# A minibinder against an acyl dehydratase from Solihabitans fulvus

The starting design is an 85-residue minibinder that lays its first helix across a largely hydrophobic face of the acyl dehydratase. Its strand and second helix meet the target's strands, and its C-terminal end rests against a target helix. All structures and binding effects described here are computed, and none has been measured.

Target sequence: MTSLHGVVAVGLVSTCSRTYTDDDVTRFCALVGRSARPLPEFLPYLMVIAPLVGLSAELNCLPTRMTWSVARPVRRDETLIAEVEVTRVDPAGDRVRIAFDALVRCDTDVVVEGHSTGVLLA

Starting design: MERKKILISYKLMVIIVRLKYNPEDKNVIYDVDQEDIIEEYEKEKDAEKLLEKLRKKAVKRLKKEGFKNATLEDMKKSDKFWEFI

Structure prediction before any mutation:
Amino acid sequence: MTSLHGVVAVGLVSTCSRTYTDDDVTRFCALVGRSARPLPEFLPYLMVIAPLVGLSAELNCLPTRMTWSVARPVRRDETLIAEVEVTRVDPAGDRVRIAFDALVRCDTDVVVEGHSTGVLLA
Amino acid sequence: MERKKILISYKLMVIIVRLKYNPEDKNVIYDVDQEDIIEEYEKEKDAEKLLEKLRKKAVKRLKKEGFKNATLEDMKKSDKFWEFI
Repeated sequence: MTSLHGVVAVGLVSTCSRTYTDDDVTRFCALVGRSARPLPEFLPYLMVIAPLVGLSAELNCLPTRMTWSVARPVRRDETLIAEVEVTRVDPAGDRVRIAFDALVRCDTDVVVEGHSTGVLLA
Repeated sequence: MERKKILISYKLMVIIVRLKYNPEDKNVIYDVDQEDIIEEYEKEKDAEKLLEKLRKKAVKRLKKEGFKNATLEDMKKSDKFWEFI
């Protein structure tokens, strides 16, 4: 068993796959109070980072700093493959601090690279 | 809402509200510093009180950053972003 809620160790990897449909885009635009026609320019950028937020929650940590670089926005109907990998686990007094790398790919393209730190939850 | 999801929701709410009121400033998407919020999480054990404190803190931060129209209702509406995670 390689459980994300059991043991967090250097080298632990969590992944997911996500494809956003036209309906997802319409619902998101409604959420932020914008028309989908024309499509807001920020939306493809936000959608590439959303899966990384979900994976961070699976690490059972509270993020303290996140730095992500987005190389390009998602194109409609592309499948995103998101990945986080734990790179450090540091006991610090009564807390455990972690660091993890983040990546999002479309096919062979790396569209997001990032690094985060956080505190493990009890 | 689970307490851990409250901090994740806070980040998403802040990002979404920034994009709502200034969609051309993509810099707010890429760098989110949440160290001060961890202290609130550790202090307040009541989940509903924690969430309300963080919403108020988010509105205050956004107004300091120049998003003068940010409201508590914006923060509450952004809770639905979990549908996209």

In the first helix, binder L12 touches target V53 and binder I16 touches target V32. At the C-terminus, binder F84 lies against target D24, R27 and F28. Each variant is made from, and compared with, the best design so far.

## The second helix and the C-terminus

Predicted binding with Q to M at position 34 improves. In the second helix, glutamine only grazes target T64, whereas methionine packs against it, perhaps because a nonpolar chain suits threonine's methyl group. The binder also repositions, bringing its F81 onto target V32 and F42. This becomes the best design so far.

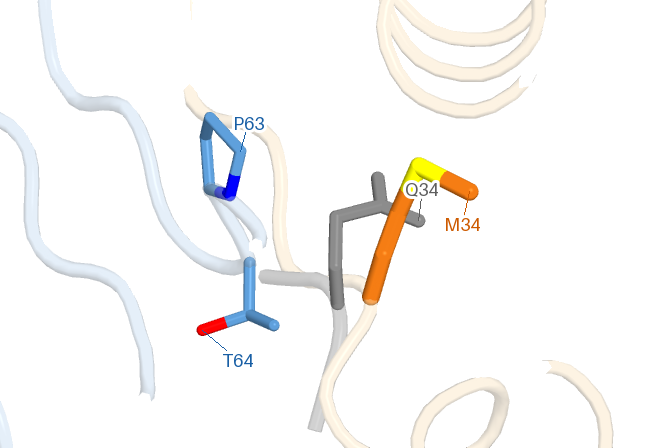
Q to M at position 34 beside target P63 and T64, with the old side chain gray, the new one orange and target residues blue. These views use one predicted model apiece and draw its polar contacts as dashes; only those that persist from model to model count as bonds in the text.

The next variant combines D to A at position 33, Y to F at 41, E to Q at 83 and F to Y at 84. Their predicted effect is to weaken binding greatly. No reliable pose emerges, so the cause is uncertain. Glutamine cannot keep binder E83's salt bridge to target R27, and tyrosine adds a hydroxyl to a ring that nestles against target F28 and L43.

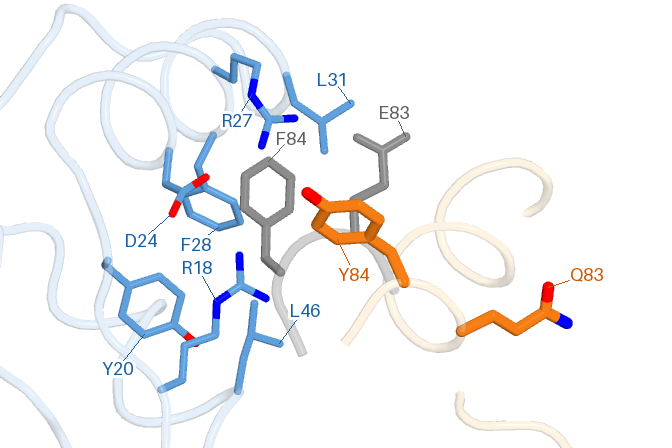
F to Y at position 84 and E to Q at 83, laid onto the earlier pose near target R18, R27 and F28.

## The first helix and the strand

For the variant with L to A at position 19, the computed strength of binding persists. Neither side chain makes steady contact from this first-helix site, which suggests that leucine's bulk is dispensable. The mutation is not kept.

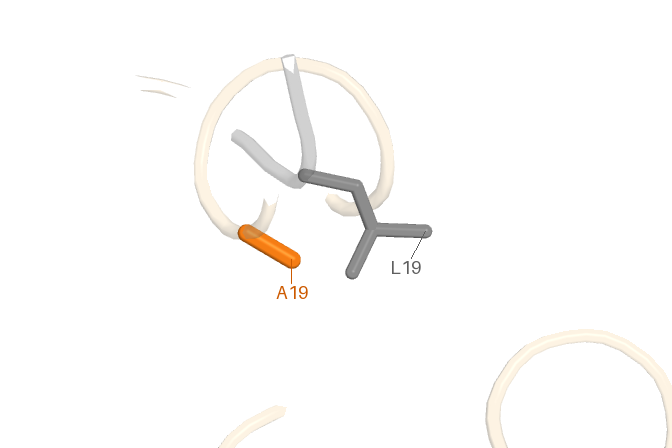
L to A at position 19, with no target residue close enough to draw.

With V to I at position 17, V to F at 32 and E to D at 35, modelled binding holds. Binder F32, in the loop after the strand, gains a backbone hydrogen bond with target T64. However, binder I17 keeps target F42 but loses Y45, and the shorter D35 gives up a salt bridge to target R97. These changes may cancel, and none is retained.

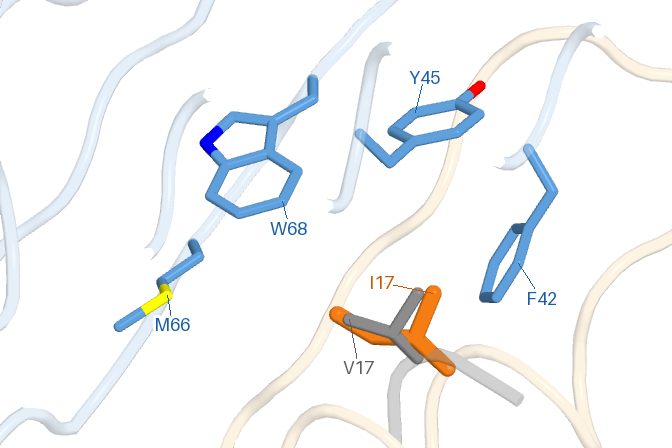
V to I at position 17 near target F42 and Y45.

L to A at position 19 returns alongside E to D at 24, V to I at 28 and I to D at 29. Together they are predicted to strengthen binding. The binder shifts, and its A19 now meets target F42 and hydrogen-bonds through the backbone to target R34, which binder N22 and D25 also engage. Binder D24 loses a salt bridge to target R37, while I28 and D29 in the strand make little or no contact. Alanine alone changed little, so the gain belongs to the combination, now the best design so far.

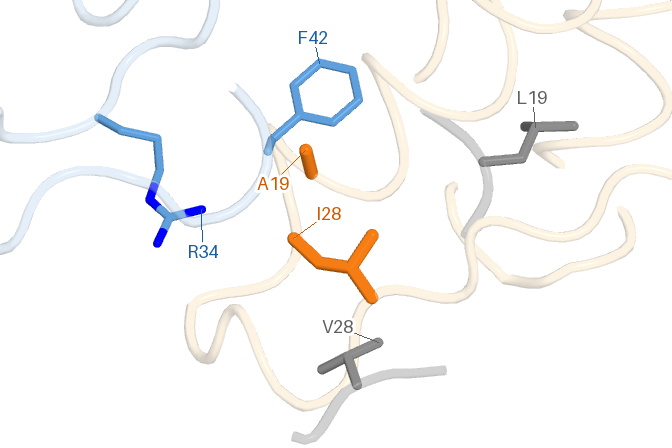
L to A at position 19 and V to I at 28 near target R34 and F42, with the old binder laid onto the new pose.

## The aromatic residues at the C-terminus

For the variant with K to A at position 4, Y to R at 30, F to L at 81 and F to V at 84, predicted binding strength shrinks sharply. In a shifted pose, binder R30 loses tyrosine's packing on target F42 and Y45, and A4 loses a hydrogen bond to target S56. Binder L81 no longer reaches target V32, and V84 packs against only F28 of the target's patch. The lost rings plausibly leave hydrophobic surface uncovered.

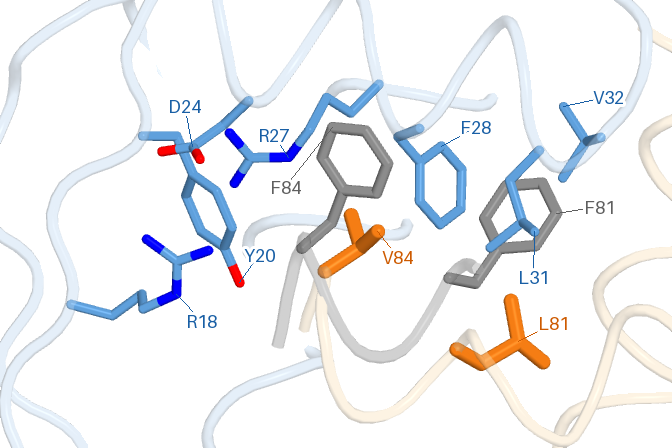
F to V at position 84 and F to L at 81 near target Y20, F28, L31 and V32.

Binding with Y to N at position 41, K to F at 80, F to V at 84 and I to V at 85 is expected to worsen greatly. The complex cannot be modelled with confidence. The smaller valines may underfill the sites where binder F84 covers target F28 and binder I85 meets target L46, I49 and A50, but no mutation can be singled out.

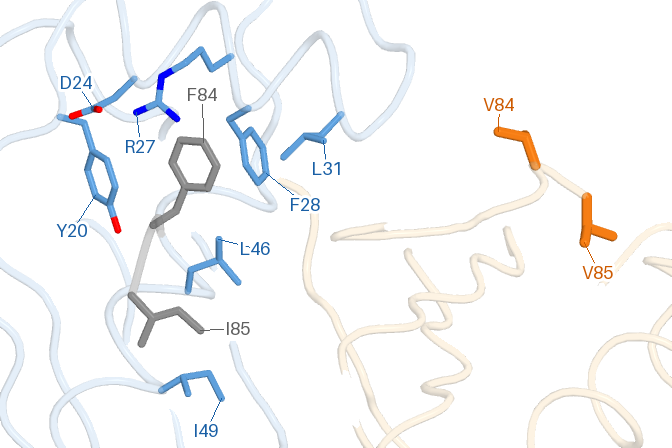
F to V at position 84 and I to V at 85, laid onto the earlier pose near target F28, L46 and I49.

## The face of the first helix and the loop after the strand

What I to V at position 8, K to I at 11 and I to F at 16 do to predicted binding is strengthen it greatly. Binder I11 trades lysine's hydrogen bond to target T64 for packing on target P63 and M66. Binder F16 leaves target F42 for L31 and V32, while binder V8 makes only glancing contact. The helix settles anew, with its L12 on target I49 and its I15 on target L46. A better match of nonpolar surfaces probably outweighs the lost hydrogen bonds. This becomes the best design so far.

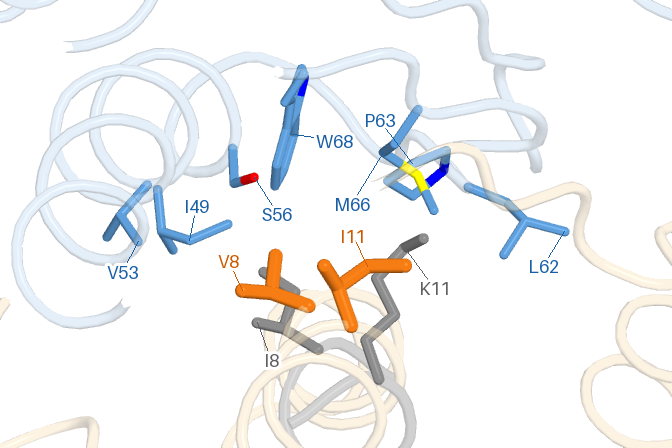
K to I at position 11 and I to V at 8 near target V53, P63 and M66.

With V to T at position 32, M to L at 75 and S to A at 78, the computed strength of binding persists. Threonine keeps valine's backbone pairing with target T64 and adds a hydrogen bond there, for no evident net gain. Binder positions 75 and 78 stay off the interface. The variant is set aside.

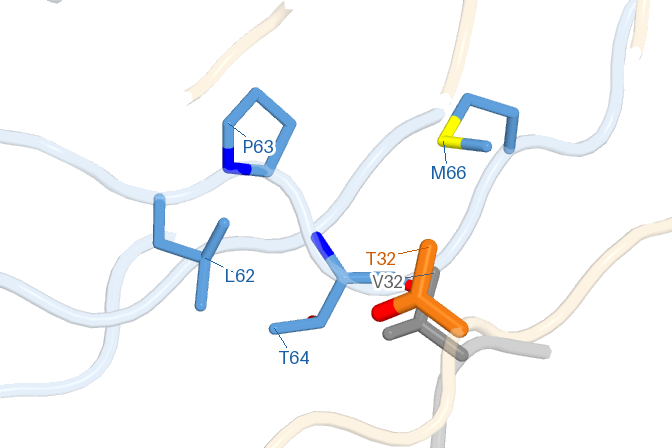
V to T at position 32 beside target P63 and T64.

Modelled binding with I to V at position 6, V to T at 32 and S to A at 78 holds. Threonine now bonds to the backbone of target P63, and the other mutated sites make no steady contact. Backbone pairing with target T64 survives, as it can with various side chains. These mutations are also left behind.

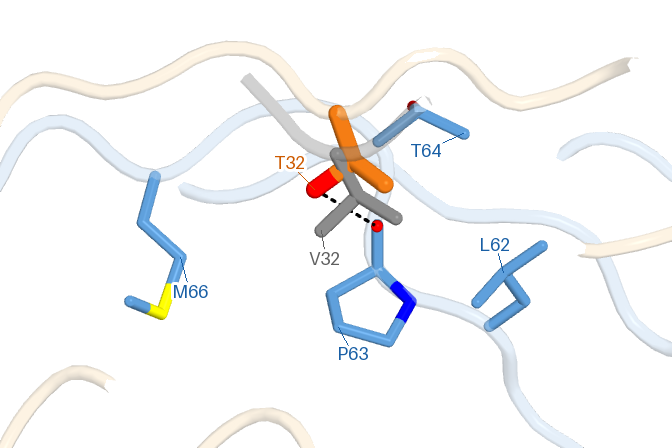
V to T at position 32 among target L62, P63, T64 and M66.

## The polar contacts of the strand and second helix

R to V at position 18, D to E at 29 and K to Y at 77 are predicted to weaken binding greatly. The pose moves, and none of the new side chains holds a contact. Binder R18 had lain against target F42, and binder D29 had formed a salt bridge with target R65 and a hydrogen bond with target T67. Glutamate keeps the charge, so its extra length or the shift may explain those lost bonds.

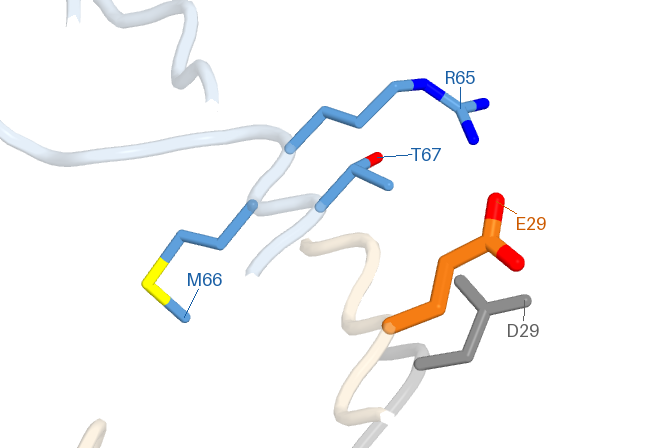
D to E at position 29 beside target R65 and T67.

For the variant with D to E at position 24, E to T at 35, Y to D at 41 and K to L at 77, expected binding strength shrinks sharply. Binder L77 gains packing on target V32, and position 24 stays clear. The second helix, however, loses E35's salt bridge to target R95 and Y41's hold on target N60 and L121, which may loosen the binder, whose pose shifts.

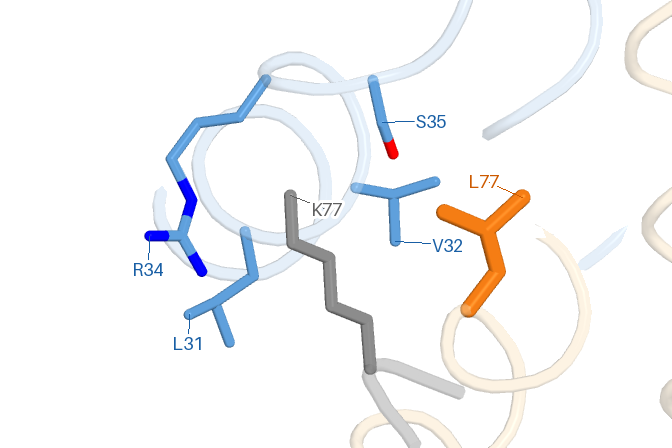
K to L at position 77 near target L31 and V32.

## The hydrophobic contacts across the interface

Predicted binding with I to V at position 11, A to N at 19 and F to K at 84 worsens greatly. Binder V11 retains target P63 and M66, and N19 moves from target V32 and F42 to L46. Binder K84 merely brushes target R18 and F28, giving up phenylalanine's broad packing. A charged chain in this largely nonpolar pocket is the likeliest cause.

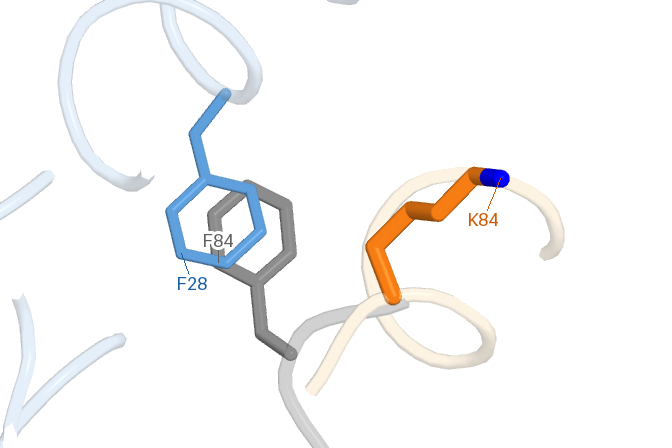
F to K at position 84 near target F28, with the old binder laid onto the new pose.

What M to G at position 34 does to computed binding is weaken it greatly. No dependable pose remains. By now methionine packs against target T64, R97 and V119; glycine offers no side chain to do so and may also destabilize the second helix. This lone mutation isolates the position's importance.

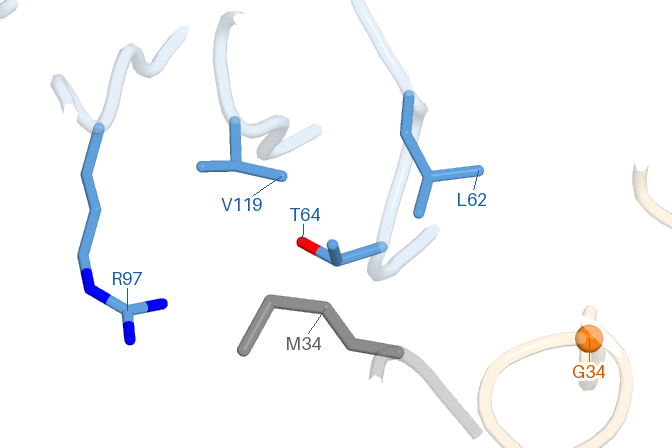
M to G at position 34, laid onto the earlier pose near target T64, R97 and V119.

With L to M at position 7, M to T at 34 and I to Q at 38, the predicted strength of binding falls steeply. Again the placement is uncertain. Binder L7 and I38 both packed on target L62, and the more polar threonine and glutamine probably suit this nonpolar region poorly.

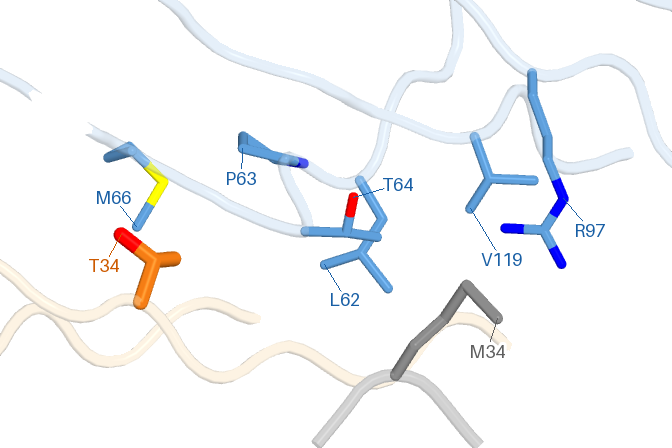
M to T at position 34, laid onto the earlier pose near target L62, T64 and V119.

Modelled binding with L to A at position 12, I to F at 15, F to R at 16 and F to Y at 81 worsens greatly. Binder A12 loses target I49, and F15 exchanges target F42 for M66. Binder R16 and Y81 both stop packing on target L31 and V32, and each gains a hydrogen bond to the target's backbone. Those bonds apparently do not repay the lost hydrophobic cover.

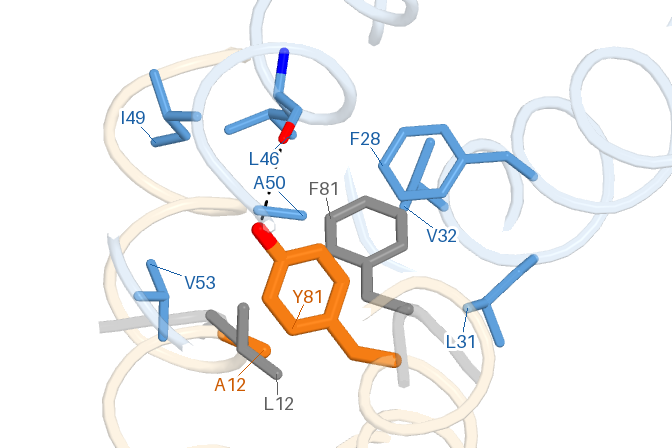
F to Y at position 81 and L to A at 12 near target F28, L46 and I49.

V to I at position 8, I to K at 15, I to L at 28 and F to M at 84 are expected to weaken binding greatly. Binder I8 gains target P63, but K15 abandons target F42, L46 and I49 for Y45. Binder L28 loses backbone pairing with target W68, and M84 covers less than phenylalanine did. Any of these losses could contribute.

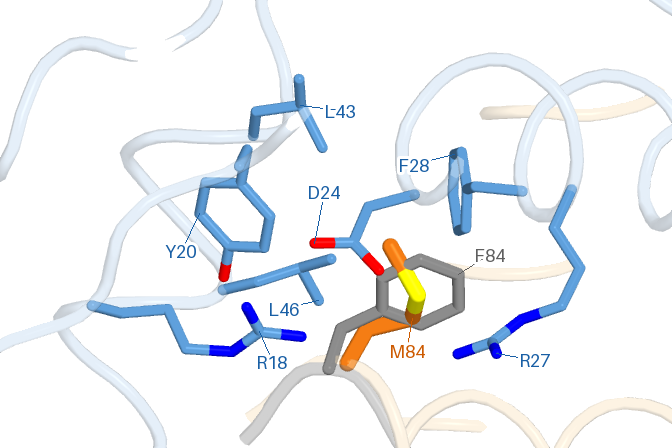
F to M at position 84 among target Y20, D24, F28 and L46.

For the variant with V to F at position 8, V to E at 32 and E to D at 35, predicted binding strength shrinks. Binder F8 gains packing on target L52, V53, S56 and P63, but may displace binder I11, which loses target P63. Binder E32 keeps its backbone bond to target T64 without valine's packing, and D35 scarcely reaches target R95.

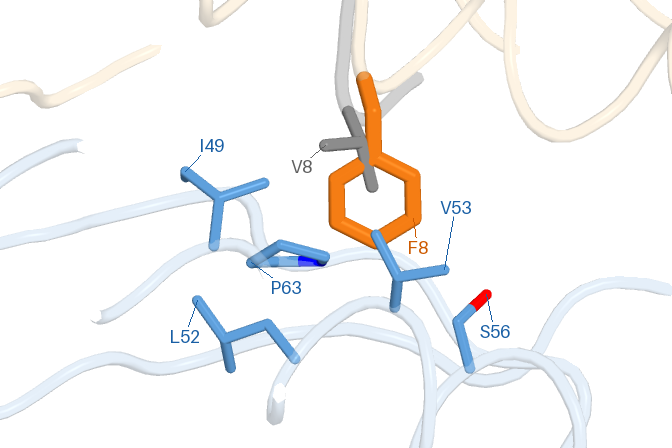
V to F at position 8 near target L52, V53, S56 and P63.

## The interface as a whole

The best design overall carries M34, then A19, D24, I28 and D29, then V8, I11 and F16. Its interface is modelled with confidence, and it is predicted to bind far more strongly than the starting design.

Final design: MERKKILVSYILMVIFVRAKYNPDDKNIDYDVDMEDIIEEYEKEKDAEKLLEKLRKKAVKRLKKEGFKNATLEDMKKSDKFWEFI

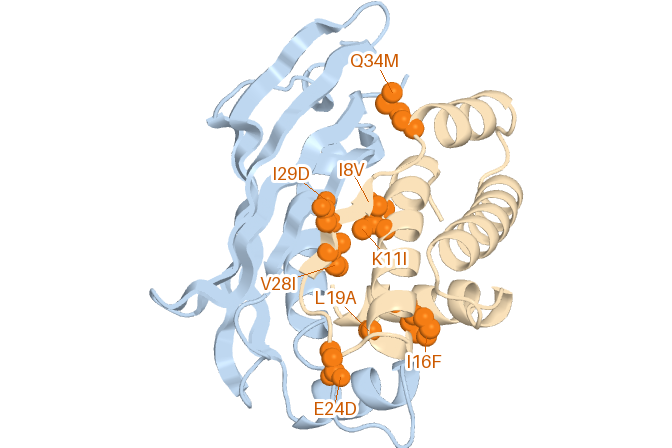
The final complex, with the target pale blue, the binder pale orange and side chains that differ from the start as orange spheres.

The predictions favor a nonpolar first helix, with binder I11 on target P63 and M66, binder L12 and I15 around target I49, and binder F16 on target L31 and V32. They also favor phenylalanines at binder positions 81 and 84 over target F28, L31 and L46. The second helix does best with methionine at 34, against target T64 and V119, and with nonpolar I38 on target L62. Between these helices, the binder's strand and loop pair with the backbone of target T64, M66 and W68, while binder D29 and E35 meet target R65 and R95.

The predictions argue against removing the side chain at binder position 34, replacing F84, or putting charge at 15 or 16. Only position 34 is isolated in this way, so the other preferences are inferred from combined mutations. Extra hydrogen bonds bring no predicted gain at binder position 32, and seem a poor trade for hydrophobic packing at 16 and 81.